# Reading an antibody interface on a bacterial CN hydrolase domain

The target is a bacterial CN hydrolase domain-containing protein: MVIGFMICTEVMFTEWARHYGRQGVNILAVPRATPPHARWEVAPRMAAISSGAFVISSNHAGNQLFGGRGLIIDPDGEILAETSRQTPFVTAEIDLEVSAQAKKTYPRDVQE

The starting binder is an antibody Fv: VH: QVQLQQSGPDVVRPGVSVKISCKGSGYNLTLPVFHWVKQSHAKSLEWIGVIYLASGNTKYNQKFKGKAAITVDKSSSTAYLELARLTSEDSAIYYCASGMPTFFMKYWGQGTSVTVSS VL: DIVLTQSPATLSVTPGDSVSLSCRASQTIGKNLHWYQQKSHESPRLLIKYATSLVSGIPSRFSGSGSGTDFTLSINSVETEDFGMYFCQQNLNKLLTFGAGTKLELK

Backbone model:
């Protein structure tokens, strides 16, 4: 198991996620502080796709500005689990072989 | 322990619809998807489709488009399969299933028998 | 659609025999092939994931091999509890299909 980290602004740069993927990273931890809008979930979903890693992304829940929706995202960009103010904790089982196989597929297998 | 508890058997007449439930429970883990699988009297298994709990996104086997509708209630972790315009060929055992990864099935419900009698 | 062809349809054996069950895909699917056992009056049980990986809690007499289009489930020294149906399943592009199954029965 190889874990990488990206902060909120870094997740907007797909080249960083792709770099982690080529290093063999299986899980990217991505702390966020974003408003509650689906557009702000595009970047962590794309990071999962670019890296072929699972993305575990917290979202700040402590004030009115931020949405508090944490996400667990699979290497195909699908949301597997979420948190909310009402359900602030989530636990999910992941299979690292999913990440290993994803790295062998388009677009992770494209040469740079 | 992860458990998938399905609704009880149904005997129905041709032409009506039936709705089967599948409740996930008994676990510290979130199940990301619910699959539905048909098993006919010939024992063959057919994948009907899948729903993702968090997004509500669905994907269907083309054979079952127009026949099956999969929905979910996030708050109760319950998935539903609705079968429309039933014929005798819809008589089968219907399973729900789940797991991580989302494309094979580690956890299975007990099955729900649907019998369409004329 | 990707078709999985299982053979033989029925395999009659005595306990202690070693057997191989075949699953052939209509196009290459890599290692995206999984095996299930279903005993009489039970739900299916996952045995092998990714063509070759034994699921935790499954007896070591079960093994899987193959990639691409040709896959095999092997049972070394069949036990009486092993009788039932065996299914292969593929997941390429998140469209799942099952083979028709192989019945393993007492000779």
């Amino acid at each position: 198991m190889v874990i990488g980290f990206m902060i909120c602004t870094e997740v907007m740069f797909t080249e960083w996620a792709r770099h982690y993927g080529r290093q063999g990273v299986n899980i990217l931890a991505v702390p966020r502080a974003t408003p509650p809008h689906a557009r702000w979930e595009v970047a962590p979903r794309m990071a999962a796709i670019s890296s072929g890693a699972f993305v575990i992304s917290s979202n700040h829940a402590g004030n009115q500005l931020f949405g508090g929706r944490g996400l667990i995202i699979d290497p195909d960009g699908e949301i597997l689990a979420e948190t909310s103010r009402q359900t602030p904790f989530v636990t999910a089982e992941i299979d690292l072989e999913v990440s290993a196989q994803a790295k062998k597929t388009y677009p992770r297998d494209v040469q740079e | 322990q992860v458990q998938l508890q399905q609704s009880g058997p149904d005997v129905v007449r041709p032409g009506v619809s039936v709705k089967i439930s599948c409740k996930g429970s008994g676990y510290n883990l979130t199940l990301p998807v619910f699959h539905w699988v048909k098993q006919s009297h010939a024992k063959s298994l057919e994948w009907i489709g899948v729903i993702y709990l968090a997004s509500g996104n669905t994907k269907y086997n083309q054979k079952f488009k127009g026949k099956a509708a999969i929905t979910v209630d996030k708050s109760s972790s319950t998935a539903y399969l609705e079968l429309a315009r039933l014929t005798s060929e819809d008589s089968a055992i219907y399973y729900c299933a789940s797991g991580m990864p989302t494309f094979f099935m580690k956890y299975w419900g007990q099955g729900t028998s649907v019998t369409v009698s004329s | 659609d990707i078709v999985l062809t299982q053979s033989p349809a029925t395999l009659s054996v005595t306990p202690g025999d070693s057997v191989s069950l075949s699953c052939r895909a209509s196009q290459t699917i890599g290692k995206n092939l999984h095996w299930y056992q279903q005993k009489s009056h039970e739900s299916p049980r996952l045995l092998i994931k990714y063509a070759t990986s034994l699921v935790s809690g499954i007896p070591s007499r079960f093994s899987g091999s193959g990639s691409g289009t040709d896959f095999t489930l092997s049972i070394n020294s069949v036990e009486t509890e092993d009788f039932g149906m065996y299914f292969c399943q593929q997941n390429l592009n998140k469209l799942l299909t099952f083979g028709a199954g192989t019945k393993l029965e007492l000779k």

The site combines loops bearing Asp76, Glu78, Glu93 and Asp95, a strand from Leu80 to Glu82, and a helical surface including Glu97, Val98, Gln101 and Lys104. Numbering is sequential along each chain. Binder residues are marked VH or VL, and unmarked residues are the target's.

Both structures and binding verdicts here are computed, not measured. Each round tests swaps against the baseline, the best design so far.

## Round 1: What does VH P32S + P101L do?

Result: The pair is predicted to be strongly deleterious. In the baseline, VH Pro32 rests on Leu80, and VH Pro101 on Asp95 and Val98. The variant has no reliable pose, so contacts cannot tell us which swap matters.

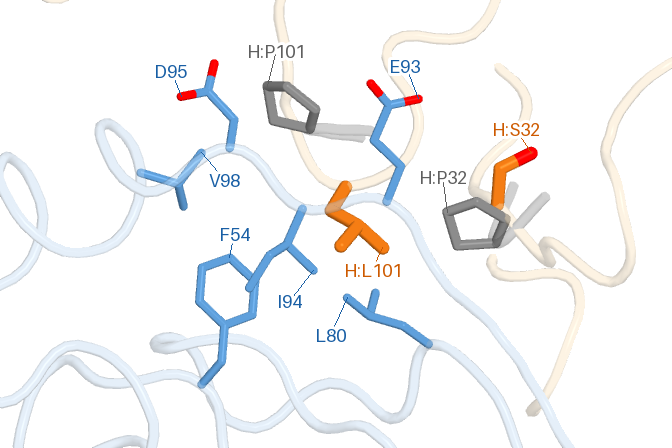
VH P32S + P101L near Leu80, Asp95 and Val98, with old side chains gray, new ones orange and target residues blue. The close-ups each come from a single predicted structure, whose polar contacts are dashed; the text follows the consensus of the predictions, so the two can differ.

## Round 2: How does VH Y52D + F103M + VL Y50D fare?

Result: The modelled interaction gets much weaker, with no dependable pose. VH Tyr52 lay against Glu78, VH Phe103 against Val98, and VL Tyr50 against Glu97. Putting aspartates beside those glutamates plausibly replaces packing with repulsion.

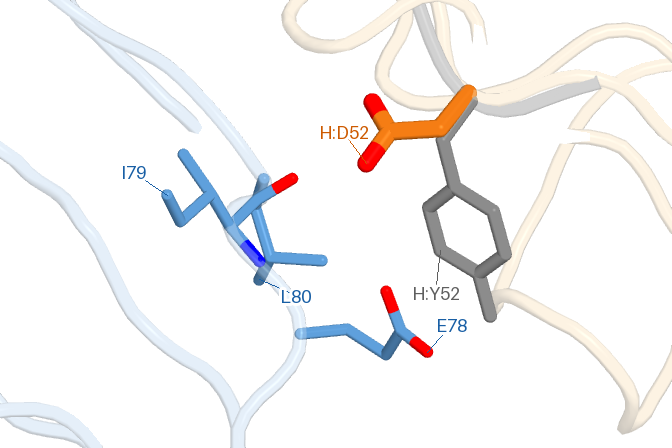
VH Y52D laid onto the earlier pose, beside Glu78 and Leu80.

## Round 3: What about VH L29K + VL K49R?

Result: The swaps are predicted to be neutral. VH Leu29 packed against Ala92 and Glu93, whereas lysine only grazes Thr91 and Glu93. In the framework, VL Arg49 preserves the positive charge and the salt bridge to Asp95.

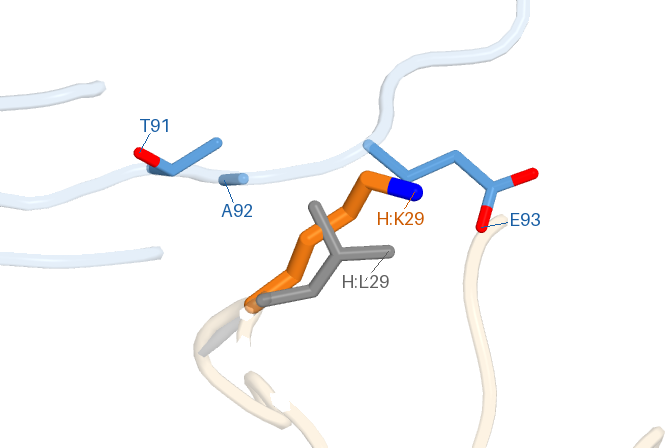
VH L29K beside Thr91, Ala92 and Glu93.

## Round 4: What follows from VH M100R + P101R?

Result: Expected affinity stays about level. In CDR-H3, VH Arg100 keeps methionine's contact with Glu93 but loses Phe54, Leu80 and Ile94. VH Arg101 forms a salt bridge with Glu93 while VH Lys106 loses its own, so gains may simply offset losses.

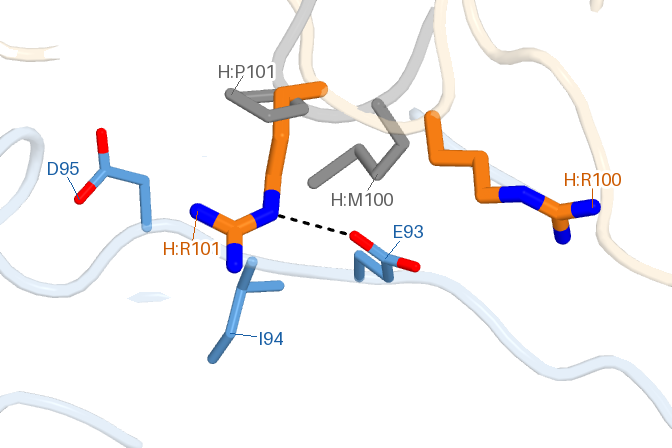
VH M100R + P101R near Glu93 and Asp95, with the old binder laid onto the new pose.

## Round 5: How does VH P32Y + M100P + VL V55L compare?

Result: The modelled interaction holds roughly steady. VH Tyr32 retains Leu80 and hydrogen-bonds to the Glu93 backbone, perhaps compensating for VH Pro100, which gives up methionine's packing. Neither residue at VL 55 makes lasting contact.

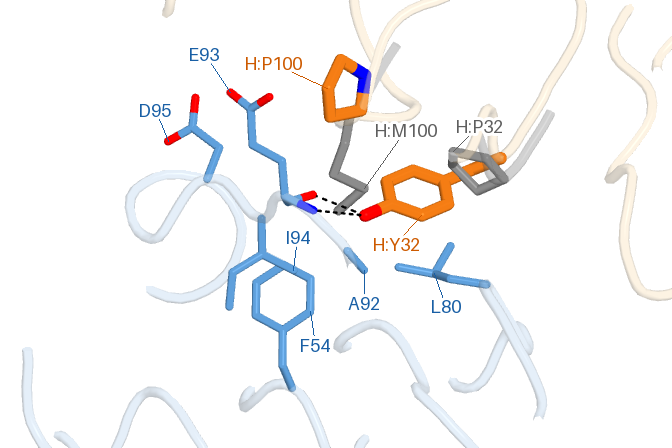
VH P32Y + M100P near Leu80, Ala92 and Glu93.

## Round 6: What does VH P101T + VL N32Y do?

Result: This pair is expected to enhance affinity and becomes the baseline. VH Thr101 keeps proline's contact with Val98 but leaves Asp95. In CDR-L1, VL Asn32 had no steady partner, while tyrosine packs against Gln101 and Thr105 and hydrogen-bonds to the Gln101 backbone. VL Lys49 and VL Ser53 also engage Glu97. A better grip on the helix may explain the gain, though neither swap is tested alone.

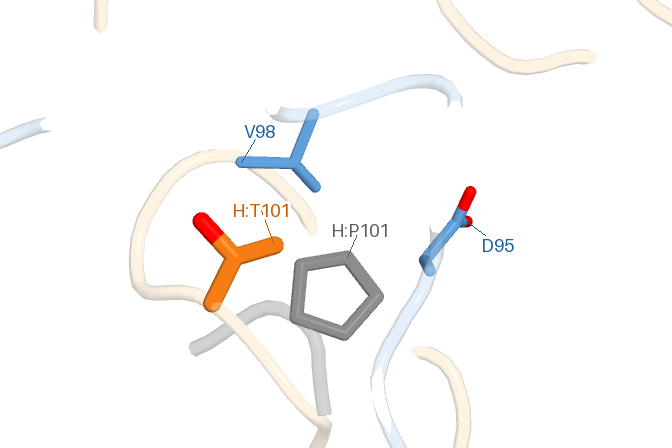
VH P101T beside Asp95 and Val98.

## Round 7: What happens with VH P32M + VL Y50P?

Result: The combination is expected to reduce affinity sharply, and its pose is uncertain. VH Pro32 touched Leu80, while VL Tyr50 in CDR-L2 spanned Glu97, Val98 and Gln101. Proline probably cannot cover that surface, but either swap could contribute.

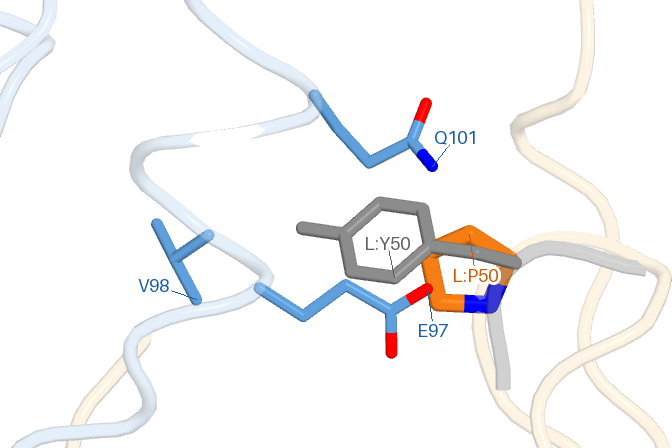
VL Y50P laid onto the earlier pose, beside Glu97, Val98 and Gln101.

## Round 8: How does VH F104Y + VL Y50K fare?

Result: These swaps are predicted to be highly deleterious, leaving no trustworthy pose. VH Phe104 only brushed Asp95, so losing the broad packing of VL Tyr50 on the helix is the likelier cause.

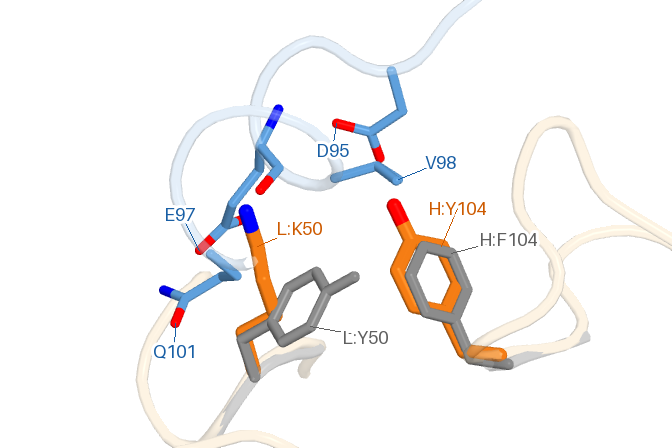
VH F104Y + VL Y50K laid onto the earlier pose, near Asp95, Glu97 and Gln101.

## Round 9: What about VH L29Y + F104H + VL Y32K?

Result: The modelled interaction gets weaker. VH Tyr29 keeps Thr91 and Ala92 but loses Glu93, and VH His104 gains a hydrogen bond to Asp95. VL Lys32 still touches Gln101, without tyrosine's backbone bond or Thr105 contact. VL Lys49 and VL Ser53 also release Glu97, suggesting a looser hold on the helix.

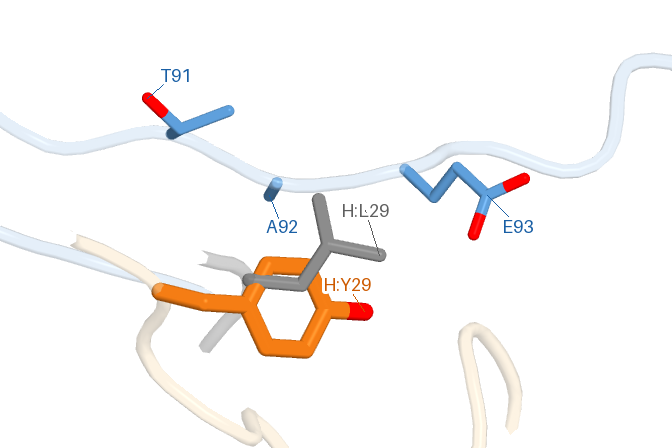
VH L29Y beside Thr91, Ala92 and Glu93.

## Round 10: What follows from VH P32Y + VL Y32S + S53T?

Result: Expected affinity falls steeply, and no convincing pose emerges. VH Pro32 touched Leu80, and VL Ser53 bonded to Glu97. Since round 5 tolerated VH P32Y, suspicion falls more on VL Ser32, which is probably too short to replace tyrosine against Gln101 and Thr105.

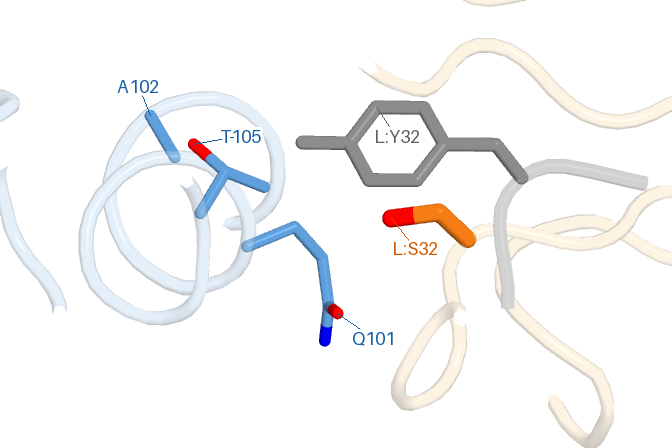
VL Y32S near Gln101, Ala102 and Thr105.

## Round 11: How does VH F103H + VL K31E compare?

Result: The pair is predicted to be beneficial and is carried forward. VH His103 hydrogen-bonds to Asp76, where phenylalanine only packed. VL Lys31 hardly reached Gln101, but glutamate hydrogen-bonds to it and forms a salt bridge with Lys104. Both swaps appear to match local chemistry: a donor for an acid, and an acid for a lysine.

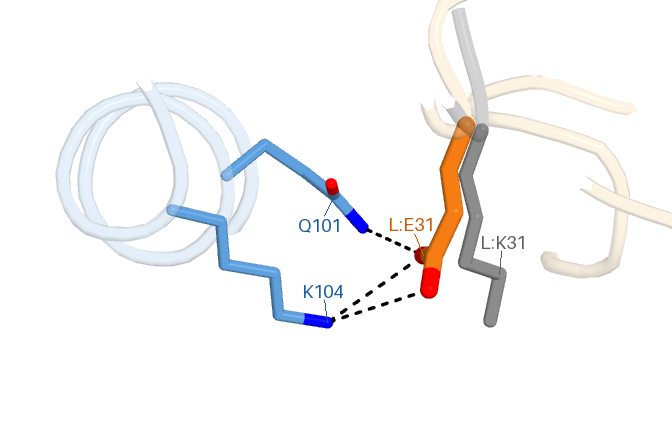
VL K31E beside Gln101 and Lys104.

## Round 12: What does VH N57Q + F104L + VL Y32G do?

Result: This set is expected to reduce affinity. VH 57 skims Glu78 either way, and VH Leu104 loses phenylalanine's contact with Val98. Glycine at VL 32 forfeits tyrosine's packing and its bonds to the Gln101 and Ala102 backbone, echoing rounds 9 and 10.

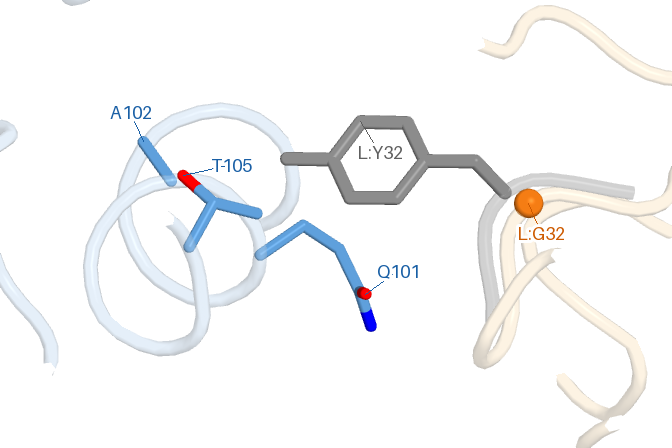
VL Y32G near Gln101, Ala102 and Thr105.

## Round 13: What happens with VH T102R + VL G30Y + S53T?

Result: The modelled interaction gets stronger, making this the baseline. VH Thr102 and VL Gly30 had no stable contacts. Now VH Arg102 forms a salt bridge with Asp76, and VL Tyr30 lies against Thr105. VL Thr53 keeps serine's hydrogen bond to Glu97 and adds packing. Any of these additions could contribute.

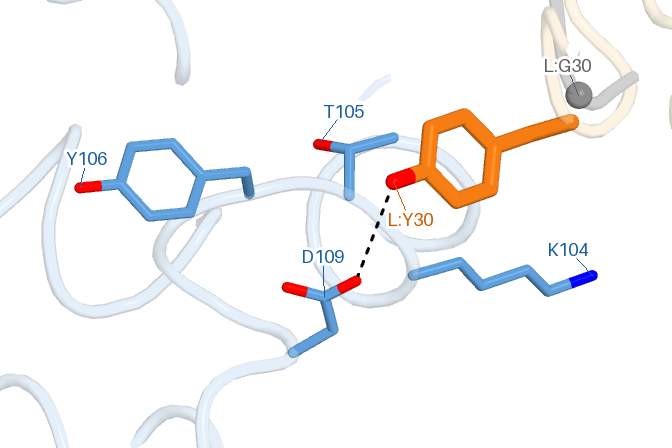
VL G30Y near Lys104, Thr105 and Tyr106.

## Round 14: How does VH S55P + VL E31D fare?

Result: The predicted effect is neutral. In CDR-H2, VH Pro55 reaches Ile79, which serine did not. The shorter VL Asp31 keeps the Lys104 salt bridge but loses Gln101, possibly cancelling that gain.

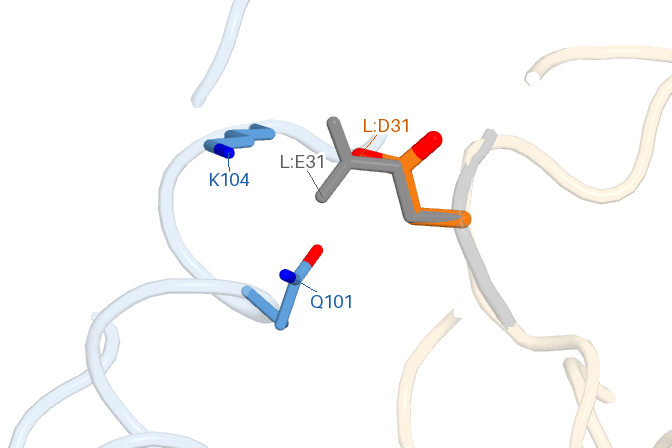
VL E31D beside Gln101 and Lys104.

## Round 15: What about VH M100F + F104Y?

Result: Expected affinity is essentially unchanged. VH Phe100 packs against Glu93 as methionine did. VH Tyr104 adds a hydrogen bond to Asp95, without evident benefit. Its tolerance here points further toward VL Y50K as the problem in round 8.

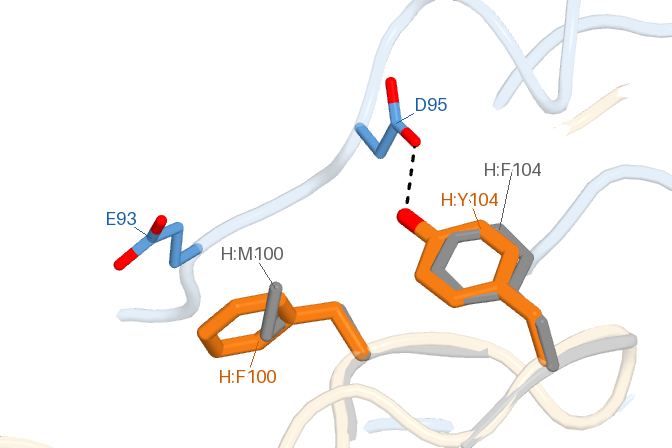
VH M100F + F104Y beside Glu93 and Asp95.

## Round 16: What follows from VH H103R + VL Y50Q?

Result: The modelled interaction becomes far weaker. VH Arg103 trades histidine's hydrogen bond to Asp76 for a salt bridge, but sits near the like-charged Arg108. VL Gln50 bonds to the Glu97 backbone yet loses Val98, and the VL Glu31 bridge to Lys104 disappears. Repulsion and lost packing may both contribute.

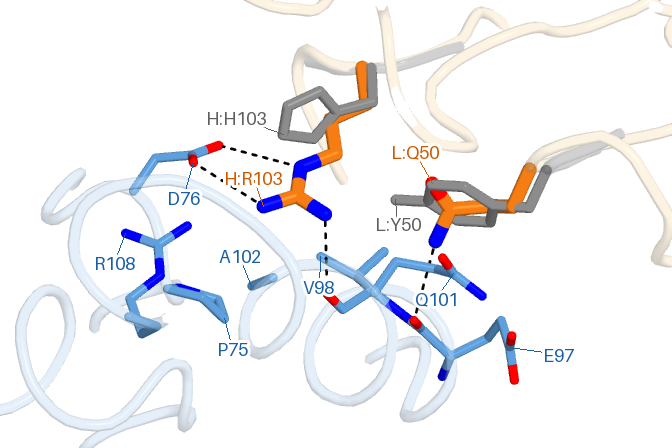
VH H103R + VL Y50Q near Asp76, Glu97, Val98 and Arg108.

## Round 17: How does VL Y50K + T53F compare?

Result: The pair is predicted to be severely deleterious. VL Lys50 forms a salt bridge with Glu97 but abandons Val98 and Gln101. VL Phe53 lacks threonine's hydroxyl and loses Glu97. The new charge pair apparently cannot repay those losses.

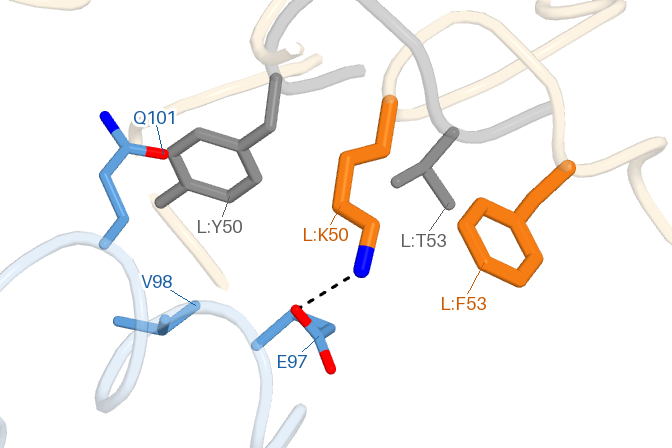
VL Y50K + T53F near Glu97, Val98 and Gln101.

## What this target wants

The best design comes from round 13 and carries VH P101T + T102R + F103H with VL G30Y + K31E + N32Y + S53T. Its pose is confidently modelled, and its predicted affinity is far above the start's.

Final sequence: VH: QVQLQQSGPDVVRPGVSVKISCKGSGYNLTLPVFHWVKQSHAKSLEWIGVIYLASGNTKYNQKFKGKAAITVDKSSSTAYLELARLTSEDSAIYYCASGMTRHFMKYWGQGTSVTVSS VL: DIVLTQSPATLSVTPGDSVSLSCRASQTIYEYLHWYQQKSHESPRLLIKYATTLVSGIPSRFSGSGSGTDFTLSINSVETEDFGMYFCQQNLNKLLTFGAGTKLELK

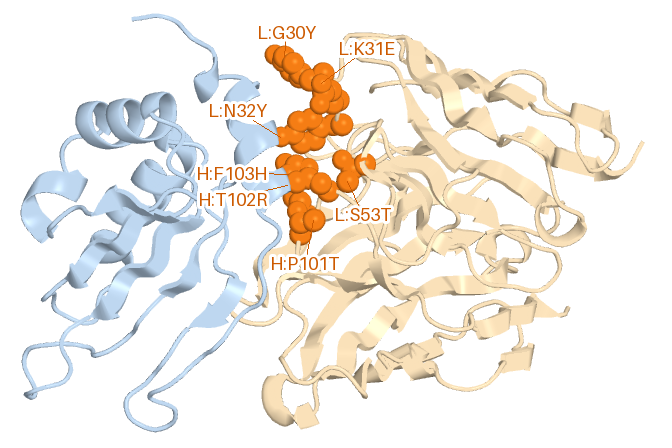
The final complex, with target pale blue, binder pale orange and changed side chains as orange spheres.

The predictions favor tyrosines against the helical surface: VL Tyr50 over Glu97, Val98 and Gln101, and VL Tyr32 against Gln101 and Thr105, with VL Tyr30 alongside. Every variant replacing VL Tyr50 or VL Tyr32 fares worse, although always in company with other swaps.

Around that core, they favor locally matched polar groups: VH Arg102 and VH His103 for Asp76, an acid at VL 31 for Lys104, a positive charge at VL 49 for Asp95 and Glu97, and a small hydroxyl side chain at VL 53 for Glu97. VH Thr101 rests on Val98, VH Pro32 and VH Tyr52 cover Leu80, and VH Lys74 pairs with Glu82. VH 100 appears permissive.

The predictions argue against placing acids beside Glu78 or Glu97, crowding Arg108 with positive charge, or trading broad aromatic packing for a salt bridge.